# Editing a nanobody against a bacterial acylphosphatase, one candidate at a time

The target is acylphosphatase, from bacteria: MPVASRRIVVSGFVQGVGFRAFVLREAQRLGVRGRVWNRPDGRVEAILEHEDAETLAALIQRIEAGPGRVDSVQVSEGAEHGFSDFQITTPQGQV

The starting design is a nanobody, numbered, like the target, straight along the chain as shown: QVQLQESGGGLVQAGGSLRLSCAASGRTSILILMGWFRQAPGKEREFVAAVSQSQRITYNADSVKGRFTISRDNAKNTVSLQMNSLKPEDTAVYYCAASKSADYLLSYFDYWGQGTQVTVSS

Folding the sequences together gives this model.
Amino acid sequence: MPVASRRIVVSGFVQGVGFRAFVLREAQRLGVRGRVWNRPDGRVEAILEHEDAETLAALIQRIEAGPGRVDSVQVSEGAEHGFSDFQITTPQGQV
Amino acid sequence: QVQLQESGGGLVQAGGSLRLSCAASGRTSILILMGWFRQAPGKEREFVAAVSQSQRITYNADSVKGRFTISRDNAKNTVSLQMNSLKPEDTAVYYCAASKSADYLLSYFDYWGQGTQVTVSS
């Protein structure tokens, strides 16, 4: 099965409110691999990978319900990176 | 049964803007995604943008990211596509589409409009 990949950018009051930890927990629960990080502009960005595109859609719906205030979630096709787990990173890729 | 009707297409000069609209009728409460695809002559139909039933989750093709904005009005059962900074390569027939699935793959869209022509002159 090919791996589906999505890049998301979440706008709103989403930094400093446990949002990345929430995304990590939901991704682990659904078996989604990838990375999530804070952007310098106050948004949260993530790359999400899974074999089942509907599983990625389910995770994105959970992310919309995350802590703080989610104003919008922008989704685009991601490049496949082949992540083996899900981690919180910095913008520079540090865990 | 769901019916989709597009409007707002036309001829515009490069750098210009157009706003497409799509009205949905019938059993619209089952529609998870509404959005737009386009097809240029001799090319395959490609995804442009979609928006969720919550109106807050948007999907955009990389080729239109930052230039096109999709919005959805559930009270009016419409989806709109604001197209700014238009380029000749945006010339295509634009199709409104709707899906009962939360993913934007072409095969998941079961409901289609008849299409509206957008032509961007250089």
């Amino acid at each position: 099965m090919p791996v589906a990949s999505r890049r998301i950018v979440v706008s709103g009051f989403v930094q400093g409110v446990g949002f990345r930890a929430f995304v990590l927990r939901e991704a682990q629960r659904l078996g989604v691999r990838g990375r999530v990080w804070n952007r310098p502009d106050g948004r949260v960005e993530a790359i999400l990978e899974h074999e089942d595109a509907e599983t990625l859609a389910a995770l994105i719906q959970r992310i919309e319900a995350g802590p703080g205030r989610v104003d919008s979630v922008q989704v685009s096709e991601g490049a496949e990176h082949g992540f083996s787990d899900f981690q919180i990173t910095t913008p520079q890729g540090q865990v | 049964q769901v019916q989709l009707q597009e409007s707002g297409g036309g001829l515009v000069q490069a750098g210009g803007s157009l706003r497409l609209s799509c009205a949905a009728s019938g059993r619209t409460s089952i529609l998870i995604l509404m959005g737009w695809f386009r097809q240029a002559p001799g090319k395959e139909r490609e995804f442009v943008a979609a928006v969720s039933q919550s109106q807050r989750i948007t999907y955009n093709a990389d080729s239109v990211k930052g230039r096109f904005t999709i919005s959805r009005d559930n009270a009016k059962n419409t989806v709109s596509l604001q197209m700014n900074s238009l380029k000749p390569e945006d010339t295509a027939v634009y199709y409104c589409a709707a899906s009962k699935s939360a993913d934007y793959l072409l095969s998941y869209f079961d409901y289609w409009g008849q299409g509206t022509q957008v032509t961007v002159s250089s």

Every structure and every verdict on binding below comes from a computer's prediction of the interface; nothing here was measured in a lab.

## Aspartate 103 to glutamate

For binding to the target, changing aspartate 103 to glutamate was predicted to be strongly detrimental. Asp103 sits in CDR3 of the binder, where it formed a salt bridge with the target's Arg6 and packed against the target's Ala53. With glutamate there, the model could no longer settle on a reliable placement, so no new contacts can be read. Glutamate keeps the negative charge, so charge alone doesn't account for the drop. The extra length of the side chain may have been hard to fit beside Arg6 and Ala53. The starting design remained the one to beat.

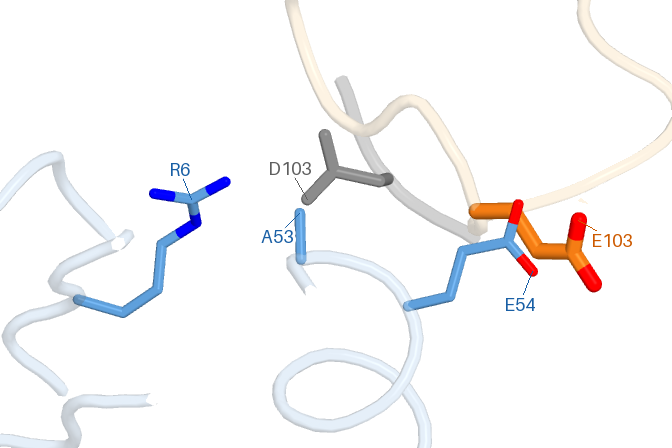
Aspartate 103 to glutamate, with the variant laid onto the earlier design's pose and target residues Arg6, Ala53 and Glu54 drawn; the old side chain is gray, the new one orange and the target's residues blue. The close-ups each come from a single predicted structure, whose polar contacts are dashed; the text counts only contacts that most of the models share.

## Threonine 58 to methionine

In the presence of methionine in place of threonine 58, predicted binding to the target appeared enhanced. Residue 58 is in the binder's CDR2, and its backbone hydrogen-bonded with the backbone of the target's Val73 and Val75. Those bonds survived the edit, as they can when only the side chain changes. What methionine added was packing against the target's Gln74, and the binder's Asn60 also picked up a hydrogen bond to Gln74. A likely reason for the gain is that the longer, greasier side chain covers more of the target than threonine did. This edit was carried forward, so the best design so far now had Met58.

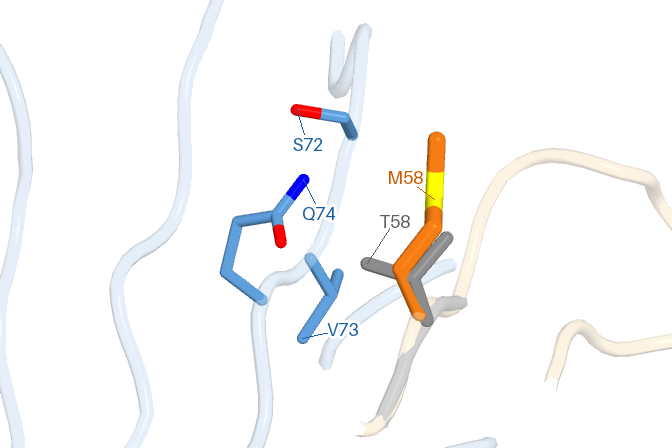
Threonine 58 to methionine, with target residues Ser72, Val73 and Gln74 drawn.

## Isoleucine 57 to glutamate with tyrosine 59 to leucine

It was the pair isoleucine 57 to glutamate and tyrosine 59 to leucine that was tested here: binding was predicted to worsen by a large margin. Both residues are in CDR2. Ile57 had packed against the target's Ile60, Glu64 and Val73, and Tyr59 against its Val75. Neither replacement could be placed with any certainty. Putting a negative charge among hydrophobic residues and close to the target's own Glu64 probably hurt, but losing the tyrosine ring may have hurt too. This candidate alone can't divide the blame. Both edits were dropped.

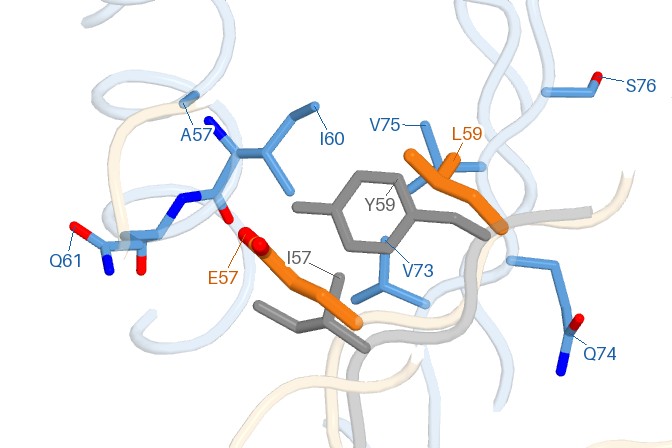
Isoleucine 57 to glutamate and tyrosine 59 to leucine, with the variant laid onto the earlier design's pose and target residues Ala57, Ile60, Gln61, Val73, Gln74, Val75 and Ser76 drawn.

## Isoleucine 32 to tyrosine

If isoleucine 32 was changed to tyrosine, the binder was expected to bind the target about equally well. Ile32, in CDR1, had no lasting contact with the target. Tyr32 did reach it, packing against the target's Gln61 and hydrogen-bonding to it, and the binder's Lys65 gained a hydrogen bond to the target's Ser76. It is a useful reminder that extra contacts don't always buy a better prediction. Gln61 is polar and uncharged, so the new contact may simply be worth little. The edit was not carried forward, and position 32 stayed isoleucine.

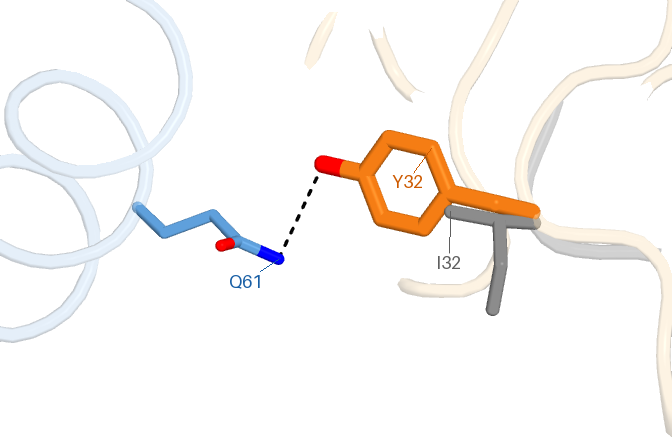
Isoleucine 32 to tyrosine, with target residue Gln61 drawn.

## Serine 54 to lysine

With lysine in place of serine 54, the binder was predicted to fall far behind the best design so far. Ser54 is in CDR2 and made a hydrogen bond to the target's Glu64. On charge alone, lysine looks like a sensible partner for a glutamate, yet the model lost any dependable placement of the binder. One plausible reason is size: lysine is much longer than serine, and the spot may have no room for it. The binder's Arg56 was already paired with the same Glu64, so a second positive charge may also have had little to offer. Ser54 was kept.

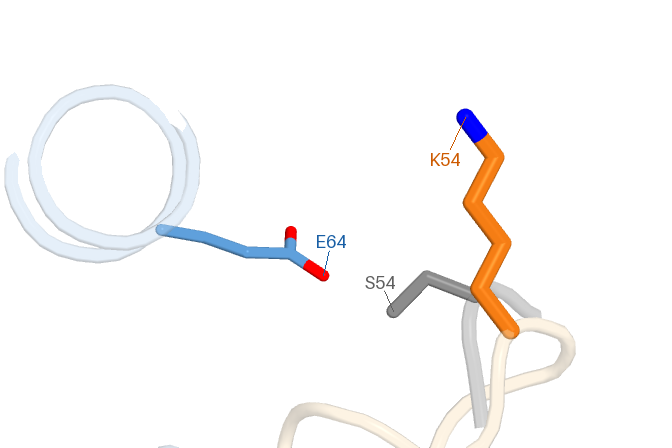
Serine 54 to lysine, with target residue Glu64 drawn.

## Isoleucine 57 to leucine

For binding to the target, isoleucine 57 to leucine was predicted to be strongly detrimental. This is about as gentle as an edit gets: both side chains are hydrophobic and contain the same number of atoms. Ile57 had been packing against the target's Ile60, Glu64 and Val73, and with leucine no trustworthy arrangement emerged. Since greasiness and size barely changed, the shape of the side chain is the natural suspect, because isoleucine branches closer to the backbone than leucine does. The best design so far kept Ile57.

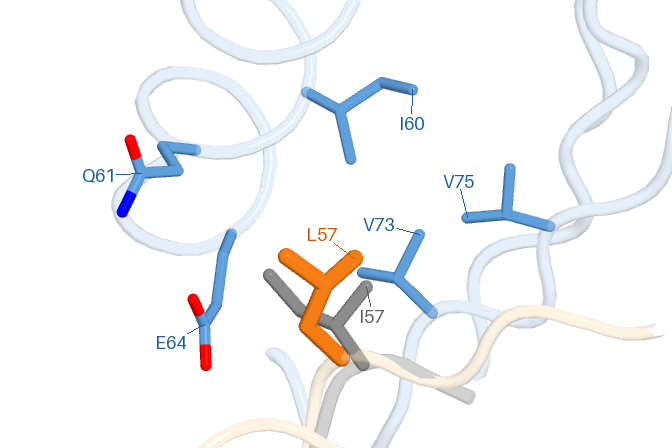
Isoleucine 57 to leucine, with target residues Ile60, Gln61, Glu64, Val73 and Val75 drawn.

## Tyrosine 59 to valine

In the presence of valine in place of tyrosine 59, predicted binding appeared greatly diminished. Tyr59, in CDR2, packed against the target's Val75. Valine is hydrophobic too, so it could in principle suit a valine neighbor, but it is far smaller and has no ring. The model found no firm placement for the altered binder. The likeliest reading is that valine is too small to fill the space the tyrosine had covered. The edit was dropped and Tyr59 stayed.

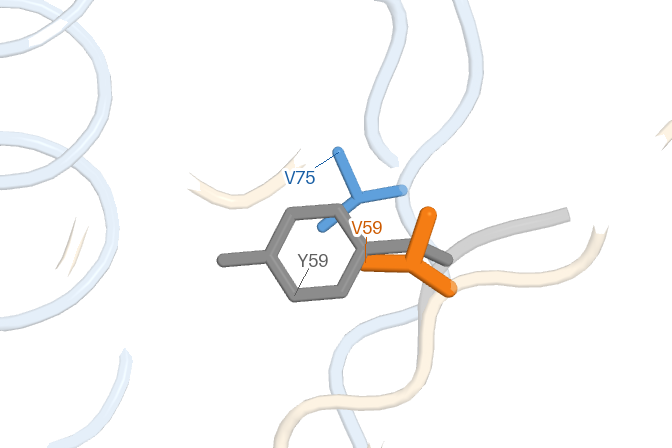
Tyrosine 59 to valine, with target residue Val75 drawn.

## Isoleucine 57 to lysine

It was isoleucine 57 to lysine whose consequences were modelled here: binding was predicted to worsen by a large margin. One might have hoped that a positive charge would pair with the target's Glu64, which Ile57 touched. But Ile57 also lay against Ile60 and Val73 of the target, and a charged side chain is a poor match for those. That mismatch probably outweighed any attraction to Glu64, though with the binder's placement now uncertain, no contacts are available to check it. Ile57 was retained.

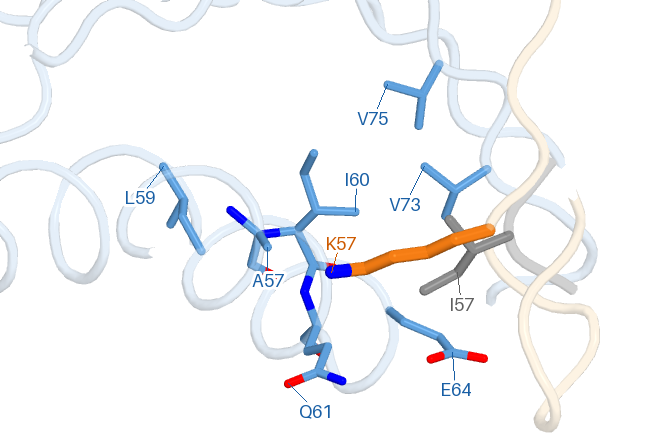
Isoleucine 57 to lysine, with the variant laid onto the earlier design's pose and target residues Ala57, Leu59, Ile60, Gln61, Glu64, Val73 and Val75 drawn.

## Arginine 56 to tyrosine with methionine 58 to glutamine

If arginine 56 was changed to tyrosine and methionine 58 to glutamine, the binder was expected to bind the target much worse. Arg56, in CDR2, had formed a salt bridge with the target's Glu64, packed against Glu64 and Asp71, and shared a backbone-to-backbone hydrogen bond with Val73. Met58 had its own backbone bonds to Val73 and Val75 and its packing against Gln74. The model couldn't settle where the altered binder sat. Tyrosine has no positive charge to offer two acidic residues, which is a likely part of the problem, but the share owed to glutamine 58 can't be separated out. Neither edit was carried forward.

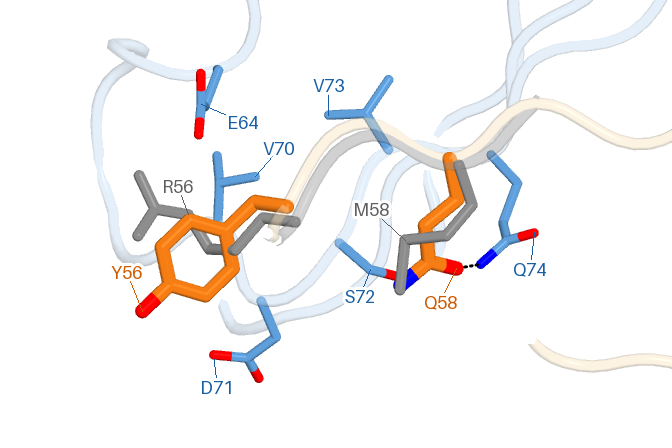
Arginine 56 to tyrosine and methionine 58 to glutamine, with target residues Glu64, Val70, Asp71, Ser72, Val73 and Gln74 drawn.

## Isoleucine 32 to tyrosine with aspartate 103 to glutamate

With tyrosine at 32 and glutamate at 103 together, the binder was predicted to outperform the best design so far. Tyr32 again packed against and hydrogen-bonded to the target's Gln61. In CDR3, Asp103 had held a salt bridge with Arg6 of the target, while Glu103 in this model made only slight contact with Ala53 and Glu54.

So the contacts don't explain the gain; on paper, a salt bridge was lost. Tyr32 alone had made no real difference on this same background, which points to Glu103 or to the two acting together. Glu103 alone had looked very poor earlier, but that was on the starting design, before Met58. Whether Met58, Tyr32 or both made glutamate acceptable was not tested. Both edits were carried forward, giving a best design with Tyr32, Met58 and Glu103.

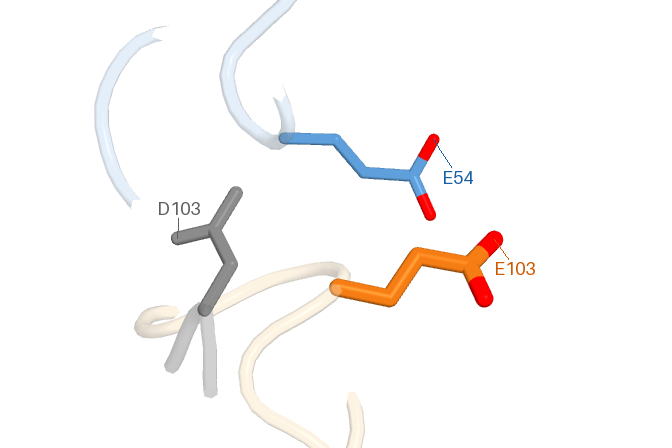
Aspartate 103 to glutamate from this pair, with the old binder laid onto the new pose and target residue Glu54 drawn.

## Isoleucine 57 to phenylalanine

For binding to the target, isoleucine 57 to phenylalanine was predicted to be strongly detrimental. In the updated design, Ile57 packed against the target's Ile60, Gln61, Glu64 and Val73. Phenylalanine is hydrophobic as well, but it is larger and carries a flat ring, and the model gave no dependable placement for it. Greasiness alone evidently wasn't enough in these predictions; the ring is probably the wrong size or shape for the space. The best design so far was unchanged.

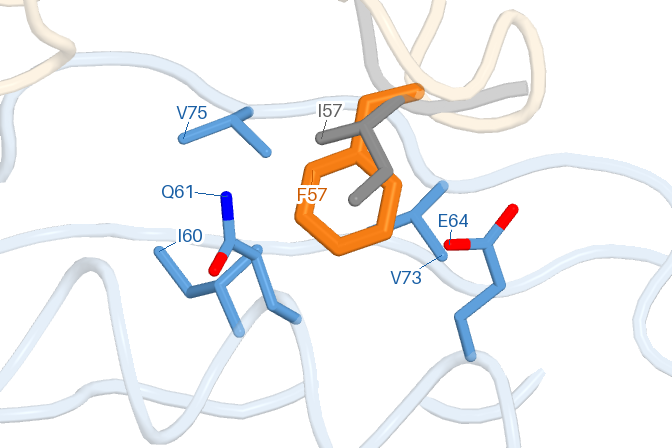
Isoleucine 57 to phenylalanine, with target residues Ile60, Gln61, Glu64, Val73 and Val75 drawn.

## Isoleucine 57 to tryptophan

In the presence of tryptophan in place of isoleucine 57, predicted binding appeared greatly diminished. Tryptophan is the bulkiest of the natural side chains, and it replaced a compact residue that had touched Ile60, Gln61, Glu64 and Val73 of the target all at once. No reliable binding arrangement came out of the model. Too much bulk is the simplest explanation. Ile57 stayed in place.

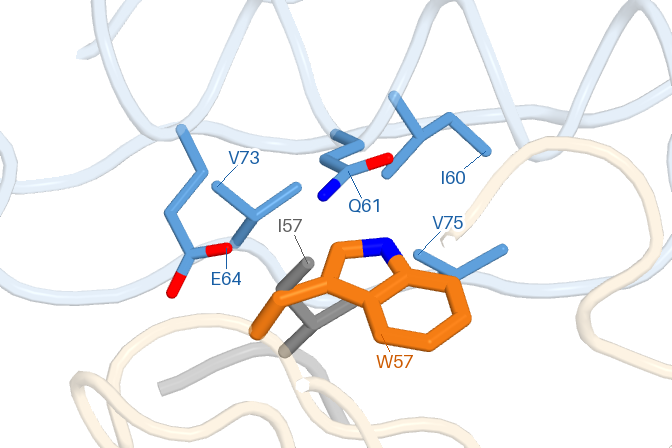
Isoleucine 57 to tryptophan, with target residues Ile60, Gln61, Glu64, Val73 and Val75 drawn.

## Leucine 105 to histidine

It was leucine 105 to histidine that was examined here: binding was predicted to improve. Residue 105 is in CDR3, and it had no lasting contact with the target either before or after the edit. The visible change was at another CDR3 residue, the binder's Tyr108, which gained a hydrogen bond to the target's Glu54. Histidine is more polar than leucine and may have shifted the loop slightly, but that is a guess, and the contacts at 105 itself explain nothing. The edit was carried forward, so the best design so far now had Tyr32, Met58, Glu103 and His105.

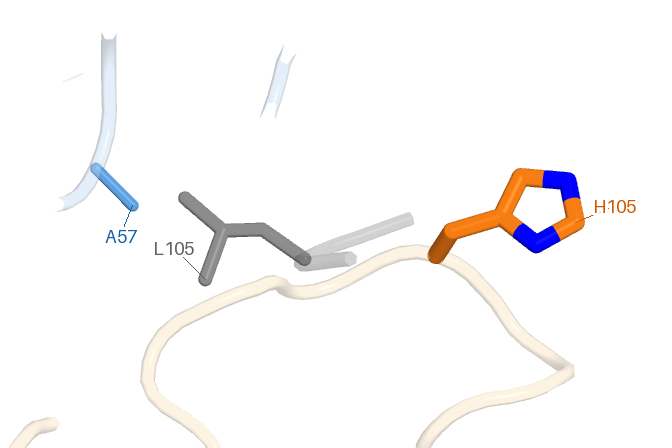
Leucine 105 to histidine, with target residue Ala57 drawn.

## Tyrosine 32 to phenylalanine

If tyrosine 32 was changed to phenylalanine, the binder was expected to bind the target about equally well. This edit removes just the hydroxyl group. The hydrogen bond to the target's Gln61 went with it, while the packing against Gln61 remained. With no real change in the prediction, that hydrogen bond seems to contribute little. Since the edit offered no advantage, Tyr32 was kept.

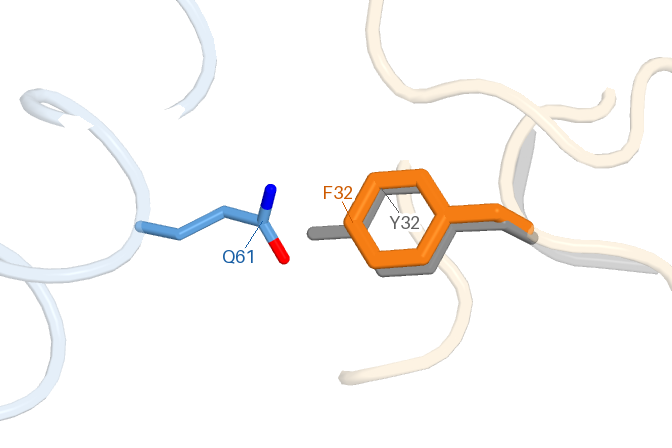
Tyrosine 32 to phenylalanine, with target residue Gln61 drawn.

## Tyrosine 59 to glycine

With glycine in place of tyrosine 59, the binder was predicted to fall far behind the best design so far. Glycine has no side chain beyond a hydrogen, so the packing of Tyr59 against the target's Val75 had nothing to replace it. The model could not say with any assurance where the binder would sit. The lost bulk is the likely cause, though glycine also makes a backbone more flexible, which could have added to the trouble. Tyr59 was retained.

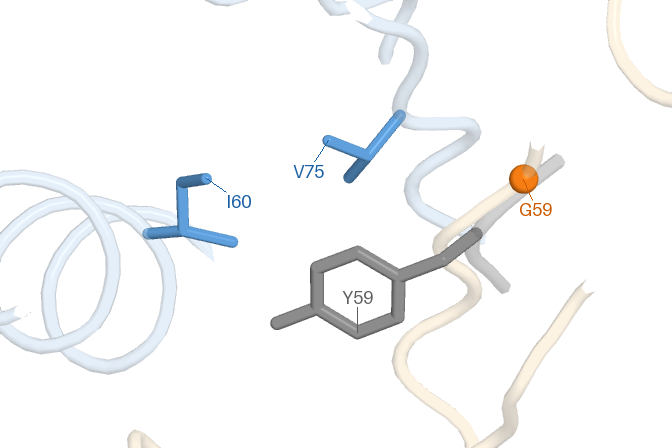
Tyrosine 59 to glycine, with the variant laid onto the earlier design's pose and target residues Ile60 and Val75 drawn.

## Methionine 58 to phenylalanine with tyrosine 108 to histidine

For binding to the target, the pair methionine 58 to phenylalanine and tyrosine 108 to histidine was predicted to be strongly detrimental. Met58 had packed against the target's Gln74, with its backbone bonded to Val73 and Val75. Tyr108 had packed against Glu54 and hydrogen-bonded to it. After the edits, the model had no clear placement to offer. The stiff ring of phenylalanine may fit less well than flexible methionine, and the smaller histidine may cover Glu54 less well, but neither edit was tried alone, so the fault can't be assigned. Both were dropped.

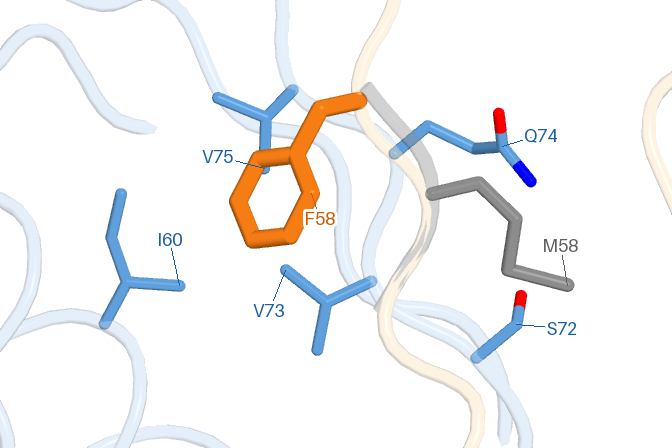
Methionine 58 to phenylalanine, with the variant laid onto the earlier design's pose and target residues Ile60, Ser72, Val73, Gln74 and Val75 drawn.

## Tyrosine 32 to leucine

In the presence of leucine in place of tyrosine 32, predicted binding to the target appeared essentially unaffected. Leucine lost both the hydrogen bond to the target's Gln61 and the packing against it, leaving no lasting contact from this position. That the prediction still held suggests that the whole Tyr32 contact is dispensable, not just its hydroxyl. The best design so far kept its tyrosine.

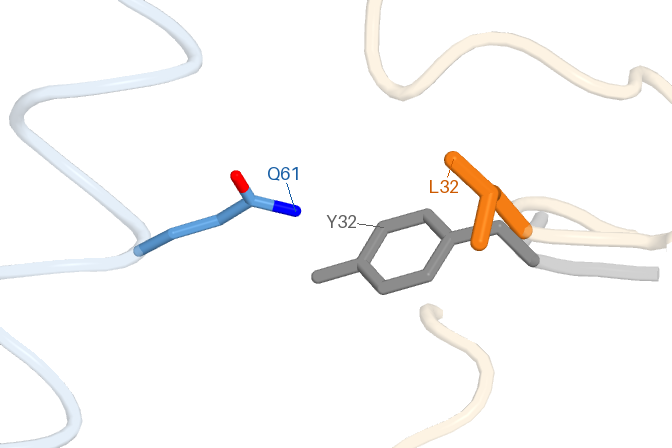
Tyrosine 32 to leucine, with target residue Gln61 drawn.

## Arginine 56 to serine

It was arginine 56 to serine whose effect was computed here: binding was predicted to worsen, plainly but without collapsing. Serine still hydrogen-bonded to the target's Glu64, and the backbone bond with Val73 remained. The salt bridge with Glu64 was gone, as was the packing against Glu64 and Asp71. Serine is short and uncharged, so the loss of positive charge and reach next to two acidic residues is the probable reason. Arg56 was kept.

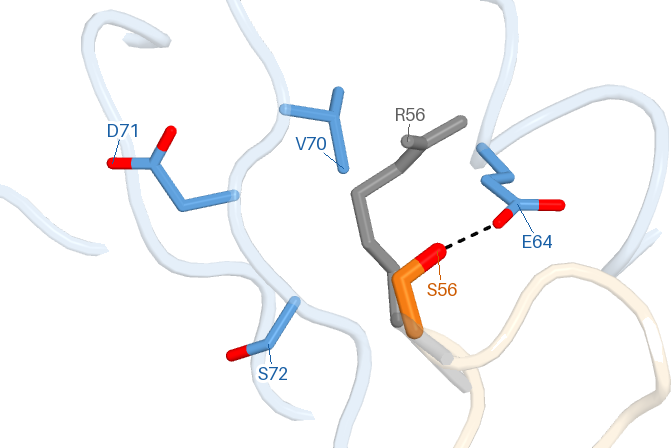
Arginine 56 to serine, with target residues Glu64, Val70, Asp71 and Ser72 drawn.

## Isoleucine 57 to aspartate

If isoleucine 57 was changed to aspartate, the binder was expected to bind the target much worse. Aspartate is smaller than isoleucine and negatively charged, and it would have sat where Ile57 had packed against the target's Ile60, Gln61, Glu64 and Val73. No placement could be relied on. A negative charge beside hydrophobic residues and the acidic Glu64 is a likely cause. The edit was not adopted.

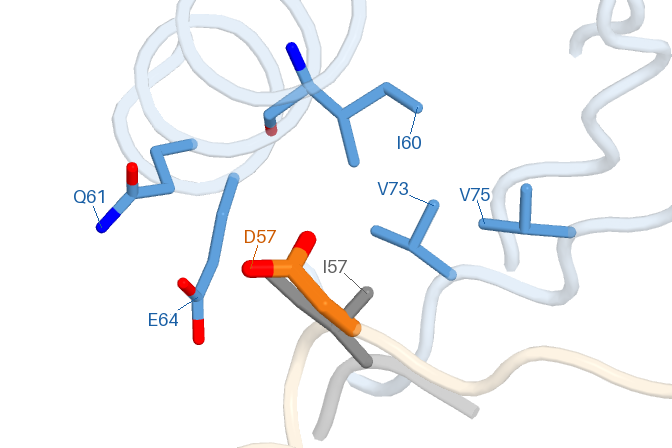
Isoleucine 57 to aspartate, with the variant laid onto the earlier design's pose and target residues Ile60, Gln61, Glu64, Val73 and Val75 drawn.

## The overall best design

The best design overall was the one carrying Tyr32, Met58, Glu103 and His105, and it was predicted to bind far better than the starting nanobody. In its final model, Glu103 did form a salt bridge with the target's Arg6.

The final sequence: QVQLQESGGGLVQAGGSLRLSCAASGRTSILYLMGWFRQAPGKEREFVAAVSQSQRIMYNADSVKGRFTISRDNAKNTVSLQMNSLKPEDTAVYYCAASKSAEYHLSYFDYWGQGTQVTVSS

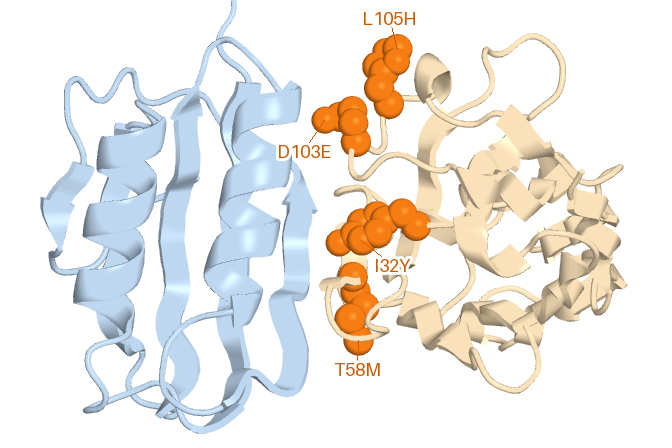
The whole final complex, with the target in pale blue, the binder in pale orange and the side chains that differ from the start shown as orange spheres.

## What this target wants from a binder

The predictions favor a binder whose CDR2 does most of the work. Position 57 was the strictest: it wants isoleucine, set against the target's Ile60, Gln61, Glu64 and Val73. Leucine, phenylalanine, tryptophan, lysine and aspartate each failed there alone, and glutamate failed alongside another edit, so both charge and a different hydrophobic shape are best avoided.

Position 59 favors a large aromatic side chain against Val75. Valine and glycine were far worse, as was leucine in a pair, but no other aromatic was tried. Position 56 favors a long, positively charged side chain facing Glu64 and Asp71. Position 54 favors small serine over lysine, even with Glu64 nearby. At 58, methionine improved on threonine by reaching Gln74; glutamine and phenylalanine appeared only in losing pairs, so the case against them is open.

In CDR3, an acidic residue at 103 suits the target's Arg6, but whether glutamate works seems to depend on the rest of the binder. Histidine at 105 helped without touching the target, and the reason is unclear. Tyr108 is probably worth keeping for its contact with Glu54, though it was never tested by itself. Position 32 is forgiving, and a good place to make changes for other reasons.